A lone tryptophan closed the chain of the target, small ribosomal subunit protein uS8 from Halothermothrix orenii. It lay on a strand at the binding site, near a tyrosine and a loop rich in leucine and glycine.

Target sequence: MNITDPIADMLTRIRNANDTNKDVVNIPASNMKISIARILKEEGYIKDYKVIEKKPQNALRIYLKYSKNGEKVISGLKRISKPGLRVYVKKDEVPKVLGGLGIAVLSTSRGILTDKQARQEGIGGEVLCYVW

Starting antibody Fv: VH: EVQLVQSGAEVKKPGSSVKVSCKASGGTERKSLTSWVRQAPGQGLEWMGGIVSGEGTINYAQKFQGRVTITADESTSTAYMELSSLRSEDTAVYYCARLSRLGGQSEIWGQGTLVTVSS VL: NFMLTQPHSVSESPGKTVTISCTRSSGDIDDTLVYWYQQRPGSAPTTVIYRNDNRASGVPDRFSGSIDSSSNSASLTISGLKTEDEADYYCQSLELLSTGTVFGGGTKLTVL

Predicted structure:
Amino acid sequence: MNITDPIADMLTRIRNANDTNKDVVNIPASNMKISIARILKEEGYIKDYKVIEKKPQNALRIYLKYSKNGEKVISGLKRISKPGLRVYVKKDEVPKVLGGLGIAVLSTSRGILTDKQARQEGIGGEVLCYVW
Amino acid sequence: EVQLVQSGAEVKKPGSSVKVSCKASGGTERKSLTSWVRQAPGQGLEWMGGIVSGEGTINYAQKFQGRVTITADESTSTAYMELSSLRSEDTAVYYCARLSRLGGQSEIWGQGTLVTVSS
Amino acid sequence: NFMLTQPHSVSESPGKTVTISCTRSSGDIDDTLVYWYQQRPGSAPTTVIYRNDNRASGVPDRFSGSIDSSSNSASLTISGLKTEDEADYYCQSLELLSTGTVFGGGTKLTVL
């Protein structure tokens, strides 16, 4: 079956695994998804990620993070730019999620960045998702 | 284990200003939103505004825009709220509250600061 | 801007269950985070529920929060009511994109 929006699929798999208190979720790998996982780790939303060699397509393994009380660290995920309705922002339109308490993930000319990183670089891009 | 400790009660005259402090005991190690909320006698909670650590983003309730100034000093883990042009209806208990990015034990309130405005 | 509407008061007997609603007037509640606070007379508020449905530390598991997308509302449910639960309860909806927030008007819970 073809996946029309691979990023939306990734976000849905993470959400479902979190909602069922799973420790790990496996996702078909891509450079874009690996870059999103890197940001999630750097921002403290996931414990870790690894790329597992596998044919015909590598797997992206994401280690989910829970607080000391067993609560999901990721409160929400929202797909913003979609096939058929892309969302782009200029450098001065880069959104803040919860006033900066969350993040936006952007695809830019300098790679996959957070909203904070994009503002620091003075560039805009395609808004992939919000995480909070 | 984090506590928010606010400055003491104040009595002010109309037309003056008040600055209330809110210090996090035990430090502030995570990105958080510090909100200022007031409660007039017998009334509900009223959000005044807030500031996000690290980002420095400040949001004010429209009602207080132009009269309230919210700042933070990250080196001392202290947030401040200053309300100017005080009127008798500004008599209230002023609270700070902290919401953490990652949730859990960091959703806490200060003890409140009574500000009385009278002539 | 939007409003959060709560019932002014609710009452119920010890051991029973009460639900306090918090209805958002405009905008999608699913694009917010909902918090619930308890306030006893003469005391500062304390957080009961954070981020929709998470209990704050020390809060009994008889307290729960939920979201109903179809009615654009949040609920605080208290089962096994105890007299110590008598207090004012406030909801707050923290908007996803950097804008202001408001509290609900508050609900006085009487346990009798």

All structures were computed, and every verdict on binding came from a prediction of the interface, not a measurement. Binder residues carry H: or L: for the heavy or light chain, target residues have no prefix, and numbering is sequential along each chain.

At the start, the light chain covered Leu98, Tyr130 and Trp132 with leucines. CDR-H2 lay against Lys96, Gly99 and Gly100, while CDR-H3 reached Glu43, Tyr45, Val73 and Leu101.

## Mutant 1

H:Gln105Glu, H:Ser106Pro, L:Asp28Ser and L:Leu96Ile came together. In CDR-L3, L:Leu96 had packed against Val97, Leu98, Tyr130 and Trp132, its backbone hydrogen-bonded to that of Leu98. H:Gln105 had grazed Asn69, and the other two had no lasting contact.

The set was predicted to be harmless, and the starting design remained the incumbent. Isoleucine kept the backbone bond but packed only on Trp132, suggesting that some packing here was dispensable.

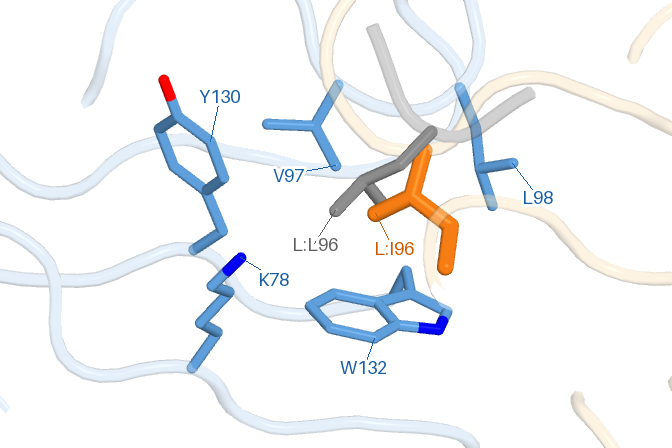
L:Leu96Ile is shown with the old side chain gray, the new one orange, and target residues including Leu98, Tyr130 and Trp132 blue. Each close-up shows one of several predicted models, with close polar atoms joined by dashes; the description keeps to bonds found in a majority of the models.

## Mutant 2

L:Leu96Ser put a small polar residue on the same hydrophobic patch. Predicted affinity held about level. Serine touched Trp132 but lost the backbone bond; new contacts elsewhere, including a salt bridge from H:Lys31 to Glu43, may have compensated.

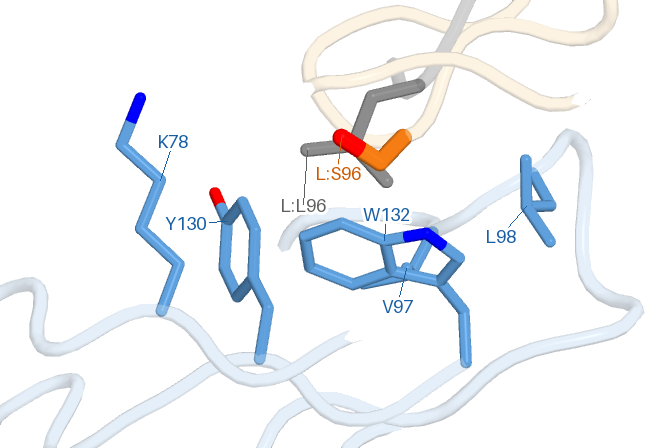
L:Leu96Ser is shown beside Val97, Leu98, Tyr130 and Trp132.

## Mutant 3

L:Leu96Ile, on the Trp132 patch, was paired with H:Gly104Ser, at a CDR-H3 glycine that had brushed Glu71. The calculation had no clear preference. Serine only skimmed Asn69 and Glu71, while isoleucine held Tyr130, Trp132 and the backbone bond, apparently an adequate substitute.

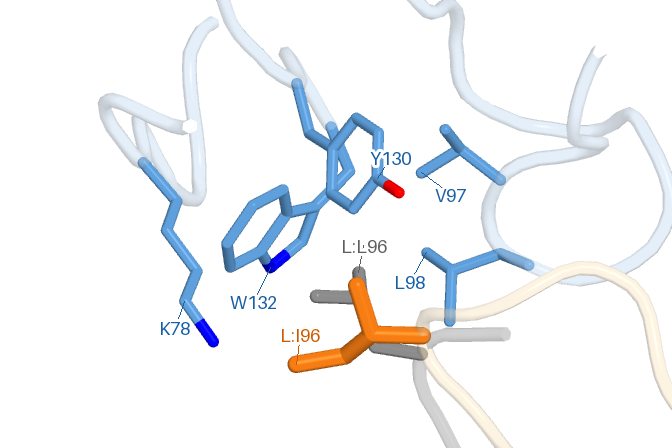
L:Leu96Ile appears with Val97, Leu98, Tyr130 and Trp132.

## Mutant 4

H:Lys31Arg and H:Ser32Tyr altered CDR-H1, where the lysine had sat near the like charge of Lys116 and the serine had grazed Leu101. The pair was expected to leave affinity much the same. Arginine bonded to the Gly100 backbone but remained near Lys116, and tyrosine's ring found no firmer contact, so little seemed gained.

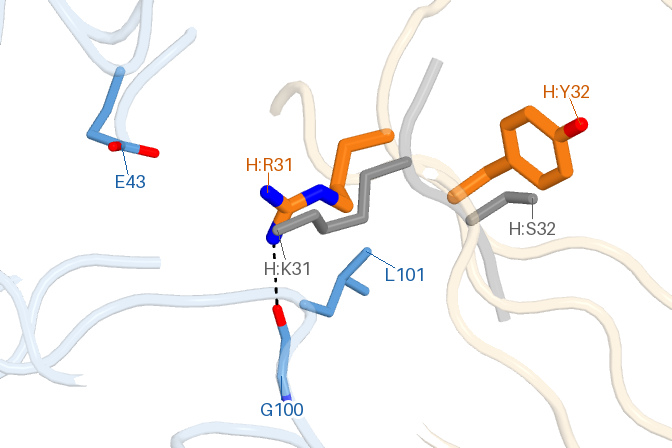
H:Lys31Arg and H:Ser32Tyr are drawn with Glu43, Gly100 and Leu101.

## Mutant 5

H:Glu55Ala, H:Leu102Phe and L:Ala56Pro accompanied L:Leu96Ile. H:Glu55 had formed salt bridges with Lys96 and Arg119 while lying near Asp115, H:Leu102 had rested on Val73, and L:Ala56 had no steady partner.

Predicted affinity hardly moved. The salt bridges vanished, while phenylalanine spread over Gly44, Tyr45 and Val73. Broader packing and relief from Asp115 may have offset the loss.

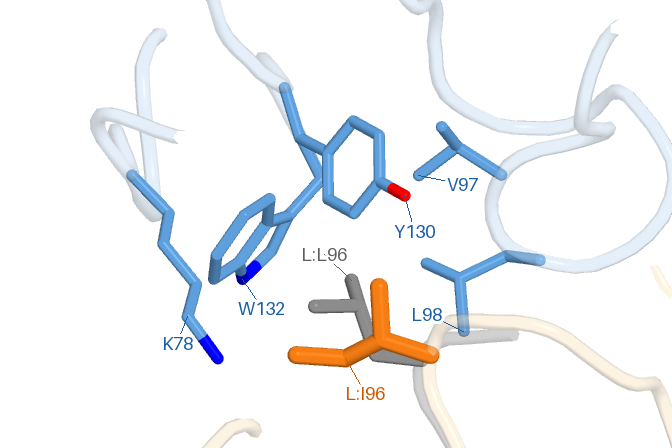
L:Leu96Ile is pictured near Leu98, Tyr130 and Trp132.

## Mutant 6

H:Arg101Lys in CDR-H3 came with L:Gly100Ile in CDR-L3. The arginine had bridged to Glu43, bonded to the backbones of Glu43 and Leu101, and packed against Tyr45 and Leu101. The glycine had no stable contact.

Predicted affinity rose, and this mutant became the incumbent. Lysine kept the salt bridge and packing without the backbone bonds, and L:Ile100 did not engage the target. Elsewhere, H:Thr57 bonded to the Gly99 backbone and H:Leu99 met Leu101, hinting at an indirect effect.

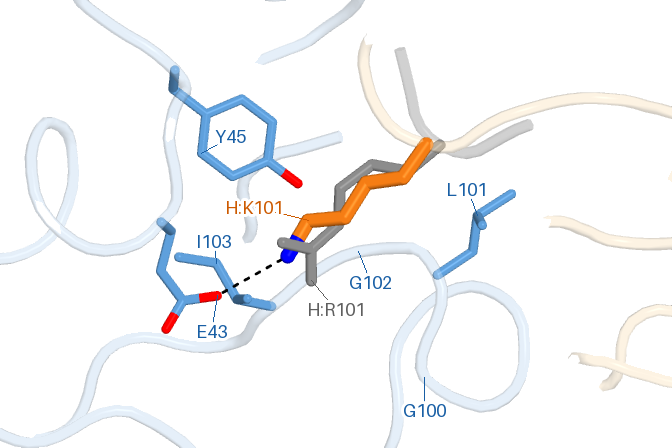
H:Arg101Lys is shown among Glu43, Tyr45 and Leu101.

## Mutant 7

The mutations were H:Arg30Trp, H:Lys31Leu, H:Gly104Asn and L:Leu33Ile. H:Lys31 had bonded to the Gly100 backbone and leaned on Leu101, H:Gly104 had skimmed Ser67 and Glu71, and L:Leu33 had covered Leu98 and Trp132. H:Arg30 had no regular partner.

The calculation disfavored the combination. Asparagine bonded to Glu71 and L:Ile33 preserved its packing, but H:Leu31 lost the Gly100 bond and H:Lys101 its Glu43 bridge. Those polar losses may have outweighed the gains.

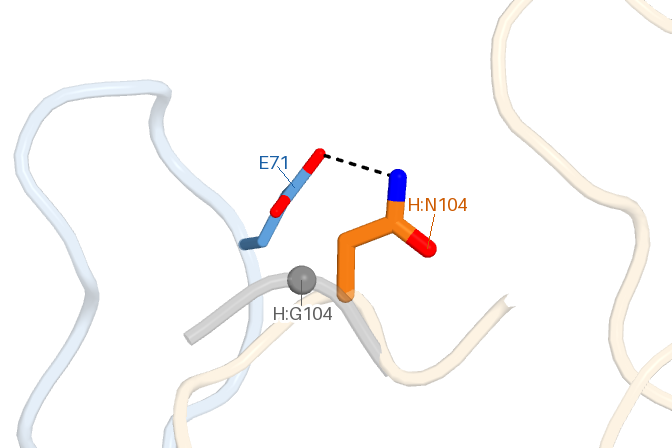
H:Gly104Asn is shown beside Glu71, with the old binder laid onto the new pose.

## Mutant 8

H:Thr57Asp, L:Arg51His, L:Leu96Phe and L:Leu97Ile were combined. H:Thr57, in CDR-H2, had bonded to Lys96 and Gly99, and L:Arg51, in CDR-L2, to Ser75. The leucines had together covered Val97, Leu98, Tyr130 and Trp132.

These changes were expected to reduce affinity. Aspartate bridged to Lys96 but released Gly99, and H:Lys101 lost its Glu43 bridge. Both new rings reached Trp132, apparently without making up the difference.

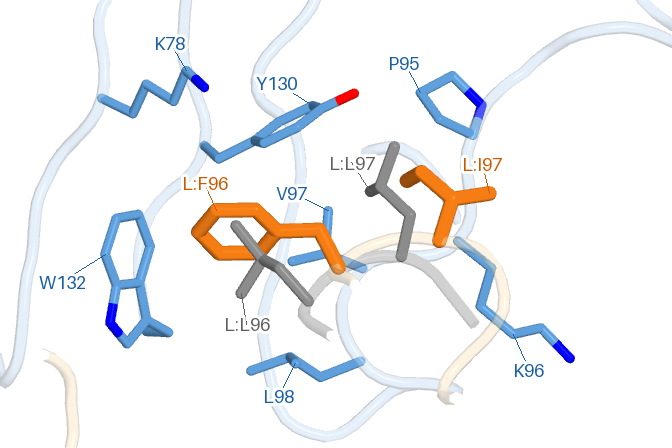
L:Leu96Phe and L:Leu97Ile appear with Val97, Leu98, Tyr130 and Trp132.

## Mutant 9

This mutant carried H:Lys31Arg, H:Gly54Thr, H:Lys101Arg and H:Gln105Glu. H:Lys31 had contacted Gly100 and Leu101, H:Lys101 had bridged to Glu43, and H:Gln105 had bonded to Glu71, Lys72 and Ser75. H:Gly54 had been unengaged.

The calculation neither favored nor disfavored it. Both arginines paired with Glu43 and threonine bonded to Lys116, but H:Glu105 lost hold of the target, so gains and losses plausibly cancelled.

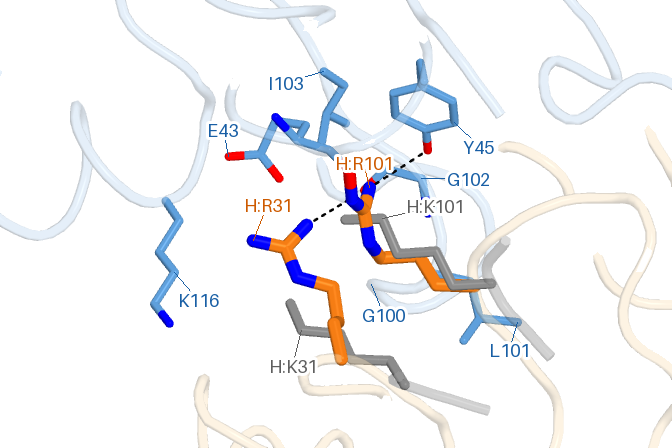
H:Lys101Arg and H:Lys31Arg are drawn with Glu43, Tyr45, Leu101 and Lys116.

## Mutant 10

H:Lys31Ser and H:Ser32Ile replaced the lysine on Gly100 and Leu101 and the serine at the edge of Leu101. Predicted affinity probably fell. Both new residues merely brushed Leu101, and serine was presumably too short to reproduce the lysine's bond to Gly100.

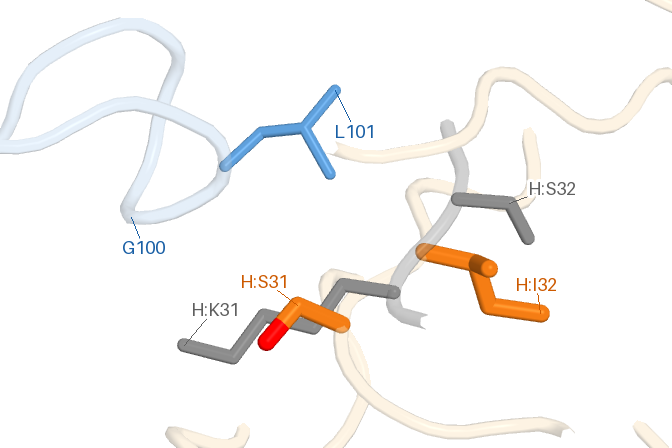
H:Lys31Ser and H:Ser32Ile are shown near Gly100 and Leu101.

## Mutant 11

H:Lys101Arg alone restored the original residue facing Glu43, Tyr45 and Leu101. It was predicted to be slightly helpful and was carried forward. Arginine added a bond to the Glu43 backbone, probably through its broader set of hydrogen-bond donors, and H:Gly103 paired backbones with Val73.

The incumbent now differed from the start only by L:Gly100Ile. That mutation therefore accounted for the net gain, though no direct contact explained it.

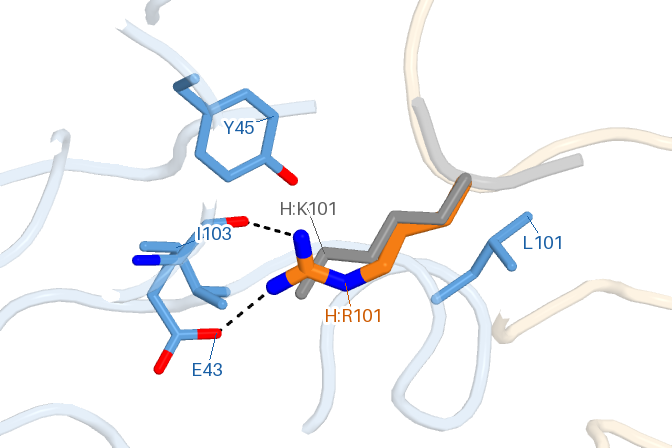
H:Lys101Arg is pictured with Glu43, Tyr45, Leu101 and Ile103.

## Mutant 12

H:Ser32Tyr, H:Leu102Tyr, H:Gly103Ala and L:Ile100Phe were tried together. H:Leu102 had covered Gly44, Tyr45 and Val73, next to the backbone bond from H:Gly103. H:Ser32 had grazed Leu101, and L:Ile100 had no steady contact.

The group was predicted to be harmless but was not kept. H:Tyr102 added a bond to the Glu43 backbone, and alanine packed on Val73 with the backbone bond intact. These additions brought no clear benefit, perhaps because CDR-H2 contacts also shifted.

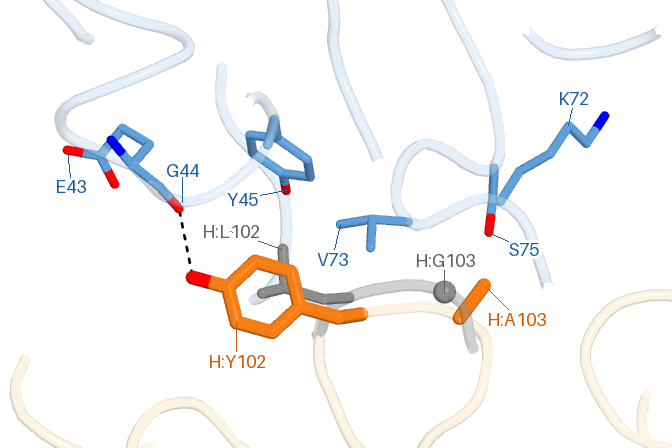
H:Leu102Tyr and H:Gly103Ala appear beside Glu43, Gly44, Tyr45 and Val73.

## Mutant 13

H:Thr57Ser and H:Gly104Thr came with L:Asp53Asn and L:Ala56Pro, both at CDR-L2 positions lacking stable contacts. H:Thr57 had held Lys96 and Gly99, and H:Gly104 had paired backbones with Lys72.

Predicted affinity fell. Serine retained only the Lys96 bond, while H:Thr104 exchanged the backbone pairing for packing on Ser67 and Val73. Losing either the methyl group of H:Thr57 or the flexibility of H:Gly104 could have been responsible.

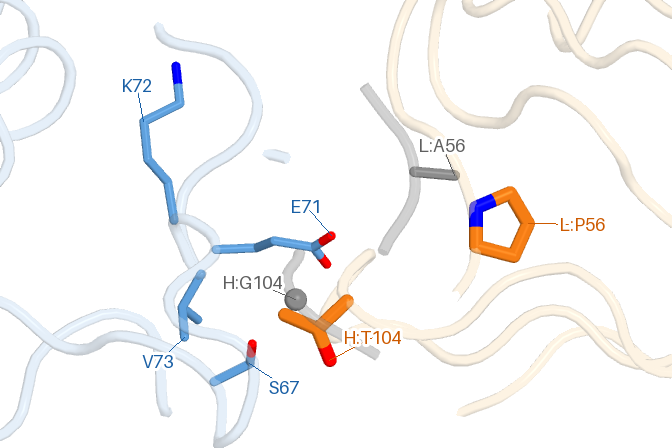
H:Gly104Thr and L:Ala56Pro are shown with Ser67, Glu71, Lys72 and Val73.

## Mutant 14

H:Glu55Ser and H:Gly103Ala changed a glutamate resting on Gly100 and the glycine bonded to Val73. The pair was predicted to be harmful. Serine bonded to the Gly99 backbone, but H:Thr57 let go of Lys96 and Gly99, and alanine lost the Val73 bond. Either loop might have carried the cost.

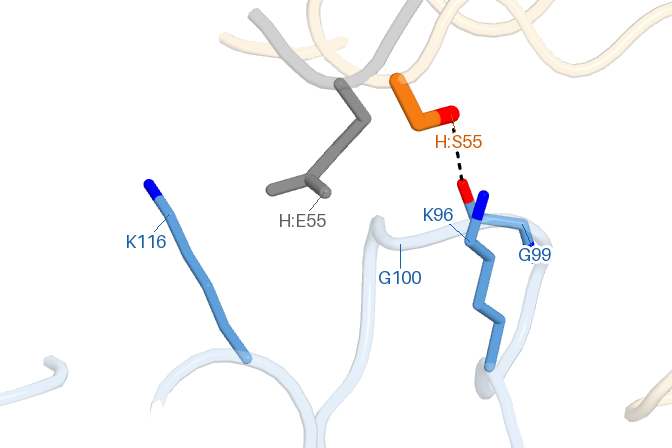
H:Glu55Ser is drawn with Lys96, Gly99, Gly100 and Lys116.

## Mutant 15

H:Gly103Ala, at the backbone link to Val73, was joined by L:Leu96Ile on the Trp132 patch. The calculation disfavored this mutant. Alanine lost the link and only skimmed the nearby residues, while isoleucine kept its Leu98 bond and Trp132 packing. The added methyl may have hindered the close approach of CDR-H3, although it had been accommodated in mutant 12.

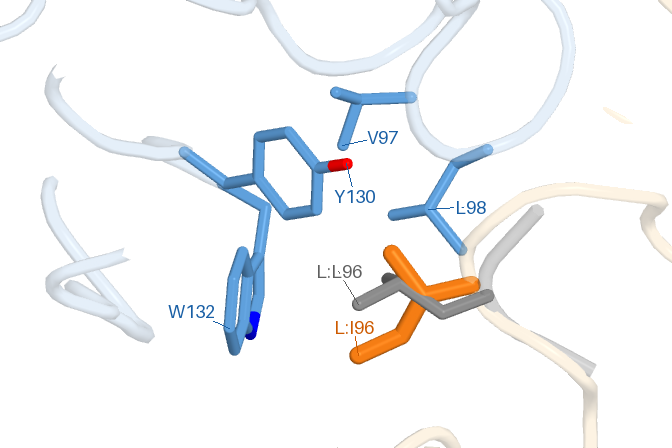
L:Leu96Ile is shown against Val97, Leu98, Tyr130 and Trp132.

## Mutant 16

H:Ser32Tyr, H:Glu55Ala, H:Arg101Lys and L:Leu96Ile replaced residues that had, respectively, grazed Leu101, rested on Gly100, gripped Glu43 and covered the Trp132 patch. Together they were expected to reduce affinity. Lysine retained only its packing on Tyr45, and H:Leu102 slipped off Gly44 and Tyr45. Loosening around Glu43 was a plausible cause, though no mutation was isolated.

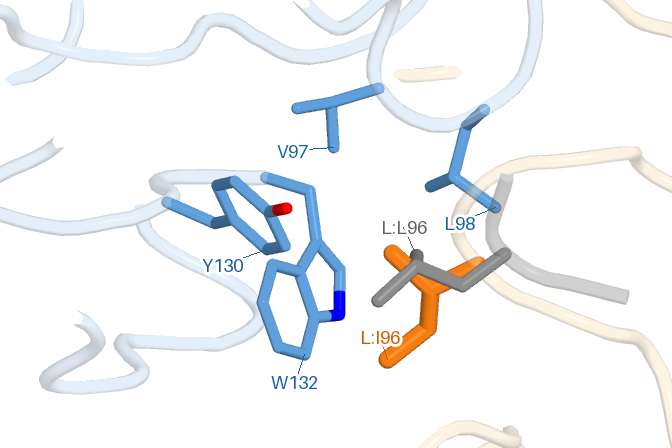
L:Leu96Ile is drawn alongside Val97, Leu98, Tyr130 and Trp132.

## Mutant 17

L:Leu96Ile was made alone, where leucine had touched Val97, Leu98, Tyr130 and Trp132. Predicted affinity was essentially unchanged, and the incumbent stayed. The backbone bond and Trp132 packing survived and apparently sufficed. This pointed to H:Gly103Ala as the liability in mutant 15.

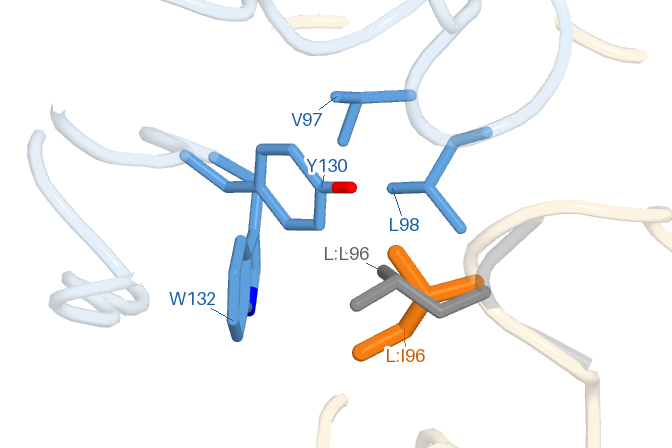
L:Leu96Ile appears next to Val97, Leu98, Tyr130 and Trp132.

## Mutant 18

H:Ser32Tyr, H:Ser100Gly, H:Leu102Tyr and H:Gln105Glu were combined. Both serines had lightly touched Leu101, H:Leu102 had covered Gly44, Tyr45 and Val73, and H:Gln105 had brushed Glu71.

The set was expected to enhance affinity and became the incumbent. H:Tyr102 kept the leucine's packing, extended it to Glu43 and bonded to that residue's backbone. The other new residues touched little or nothing. Glycine may have helped the loop seat the ring, but both tyrosines had also appeared in the neutral mutant 12, so the credit belonged to the combination.

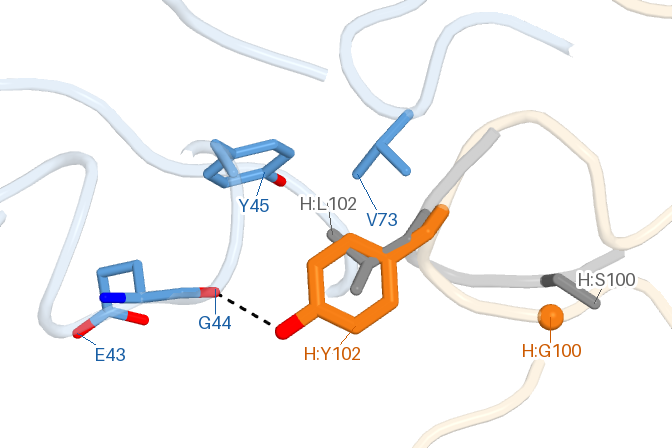
H:Leu102Tyr and H:Ser100Gly are shown with Glu43, Gly44, Tyr45 and Val73.

## The final design

Mutant 18 was the overall best, carrying H:Ser32Tyr, H:Ser100Gly, H:Leu102Tyr, H:Gln105Glu and L:Gly100Ile. The calculation favored it over the start by a wide margin, with moderate confidence in the modelled interface.

Final sequences: VH: EVQLVQSGAEVKKPGSSVKVSCKASGGTERKYLTSWVRQAPGQGLEWMGGIVSGEGTINYAQKFQGRVTITADESTSTAYMELSSLRSEDTAVYYCARLGRYGGESEIWGQGTLVTVSS VL: NFMLTQPHSVSESPGKTVTISCTRSSGDIDDTLVYWYQQRPGSAPTTVIYRNDNRASGVPDRFSGSIDSSSNSASLTISGLKTEDEADYYCQSLELLSTITVFGGGTKLTVL

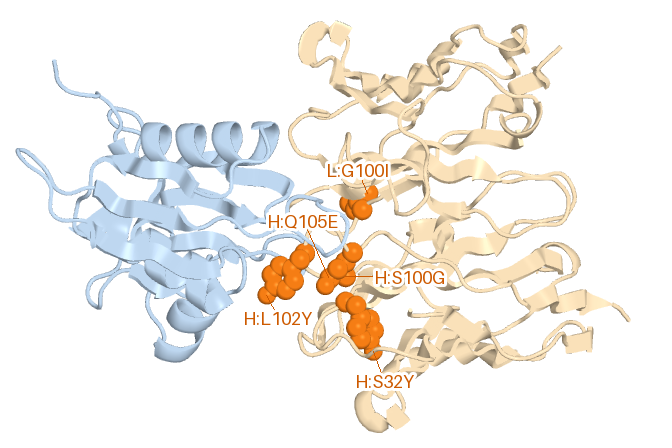
The whole final complex is shown with the target pale blue, the binder pale orange, and side chains that differ from the start as orange spheres.

## What the predictions favored

In CDR-H3, the predictions favored a positive side chain at H:101 facing Glu43, with arginine slightly ahead of lysine. The best combination placed tyrosine at H:102, offering both a broad ring and a hydrogen bond, and kept glycine at H:103 for backbone pairing with Val73. H:Lys31, H:Glu55 and H:Thr57 supplied polar partners for Lys96 and the backbone of Gly99 and Gly100.

On the light chain, the preferred design kept leucines at L:33, L:94, L:96 and L:97 over Leu98, Tyr130 and Trp132, although L:96 tolerated isoleucine and even serine. L:Asp31 paired with Lys78, and L:Arg51 bonded to Ser75. Isoleucine was favored over glycine at L:100 despite making no steady contact.

The changes to avoid, judged mostly from combined mutations, were replacing H:Thr57, removing the long basic side chain at H:31, and putting alanine at H:103 beside H:Leu102. New contacts elsewhere did not rescue predicted affinity in mutants that lost the salt bridge from H:101 to Glu43.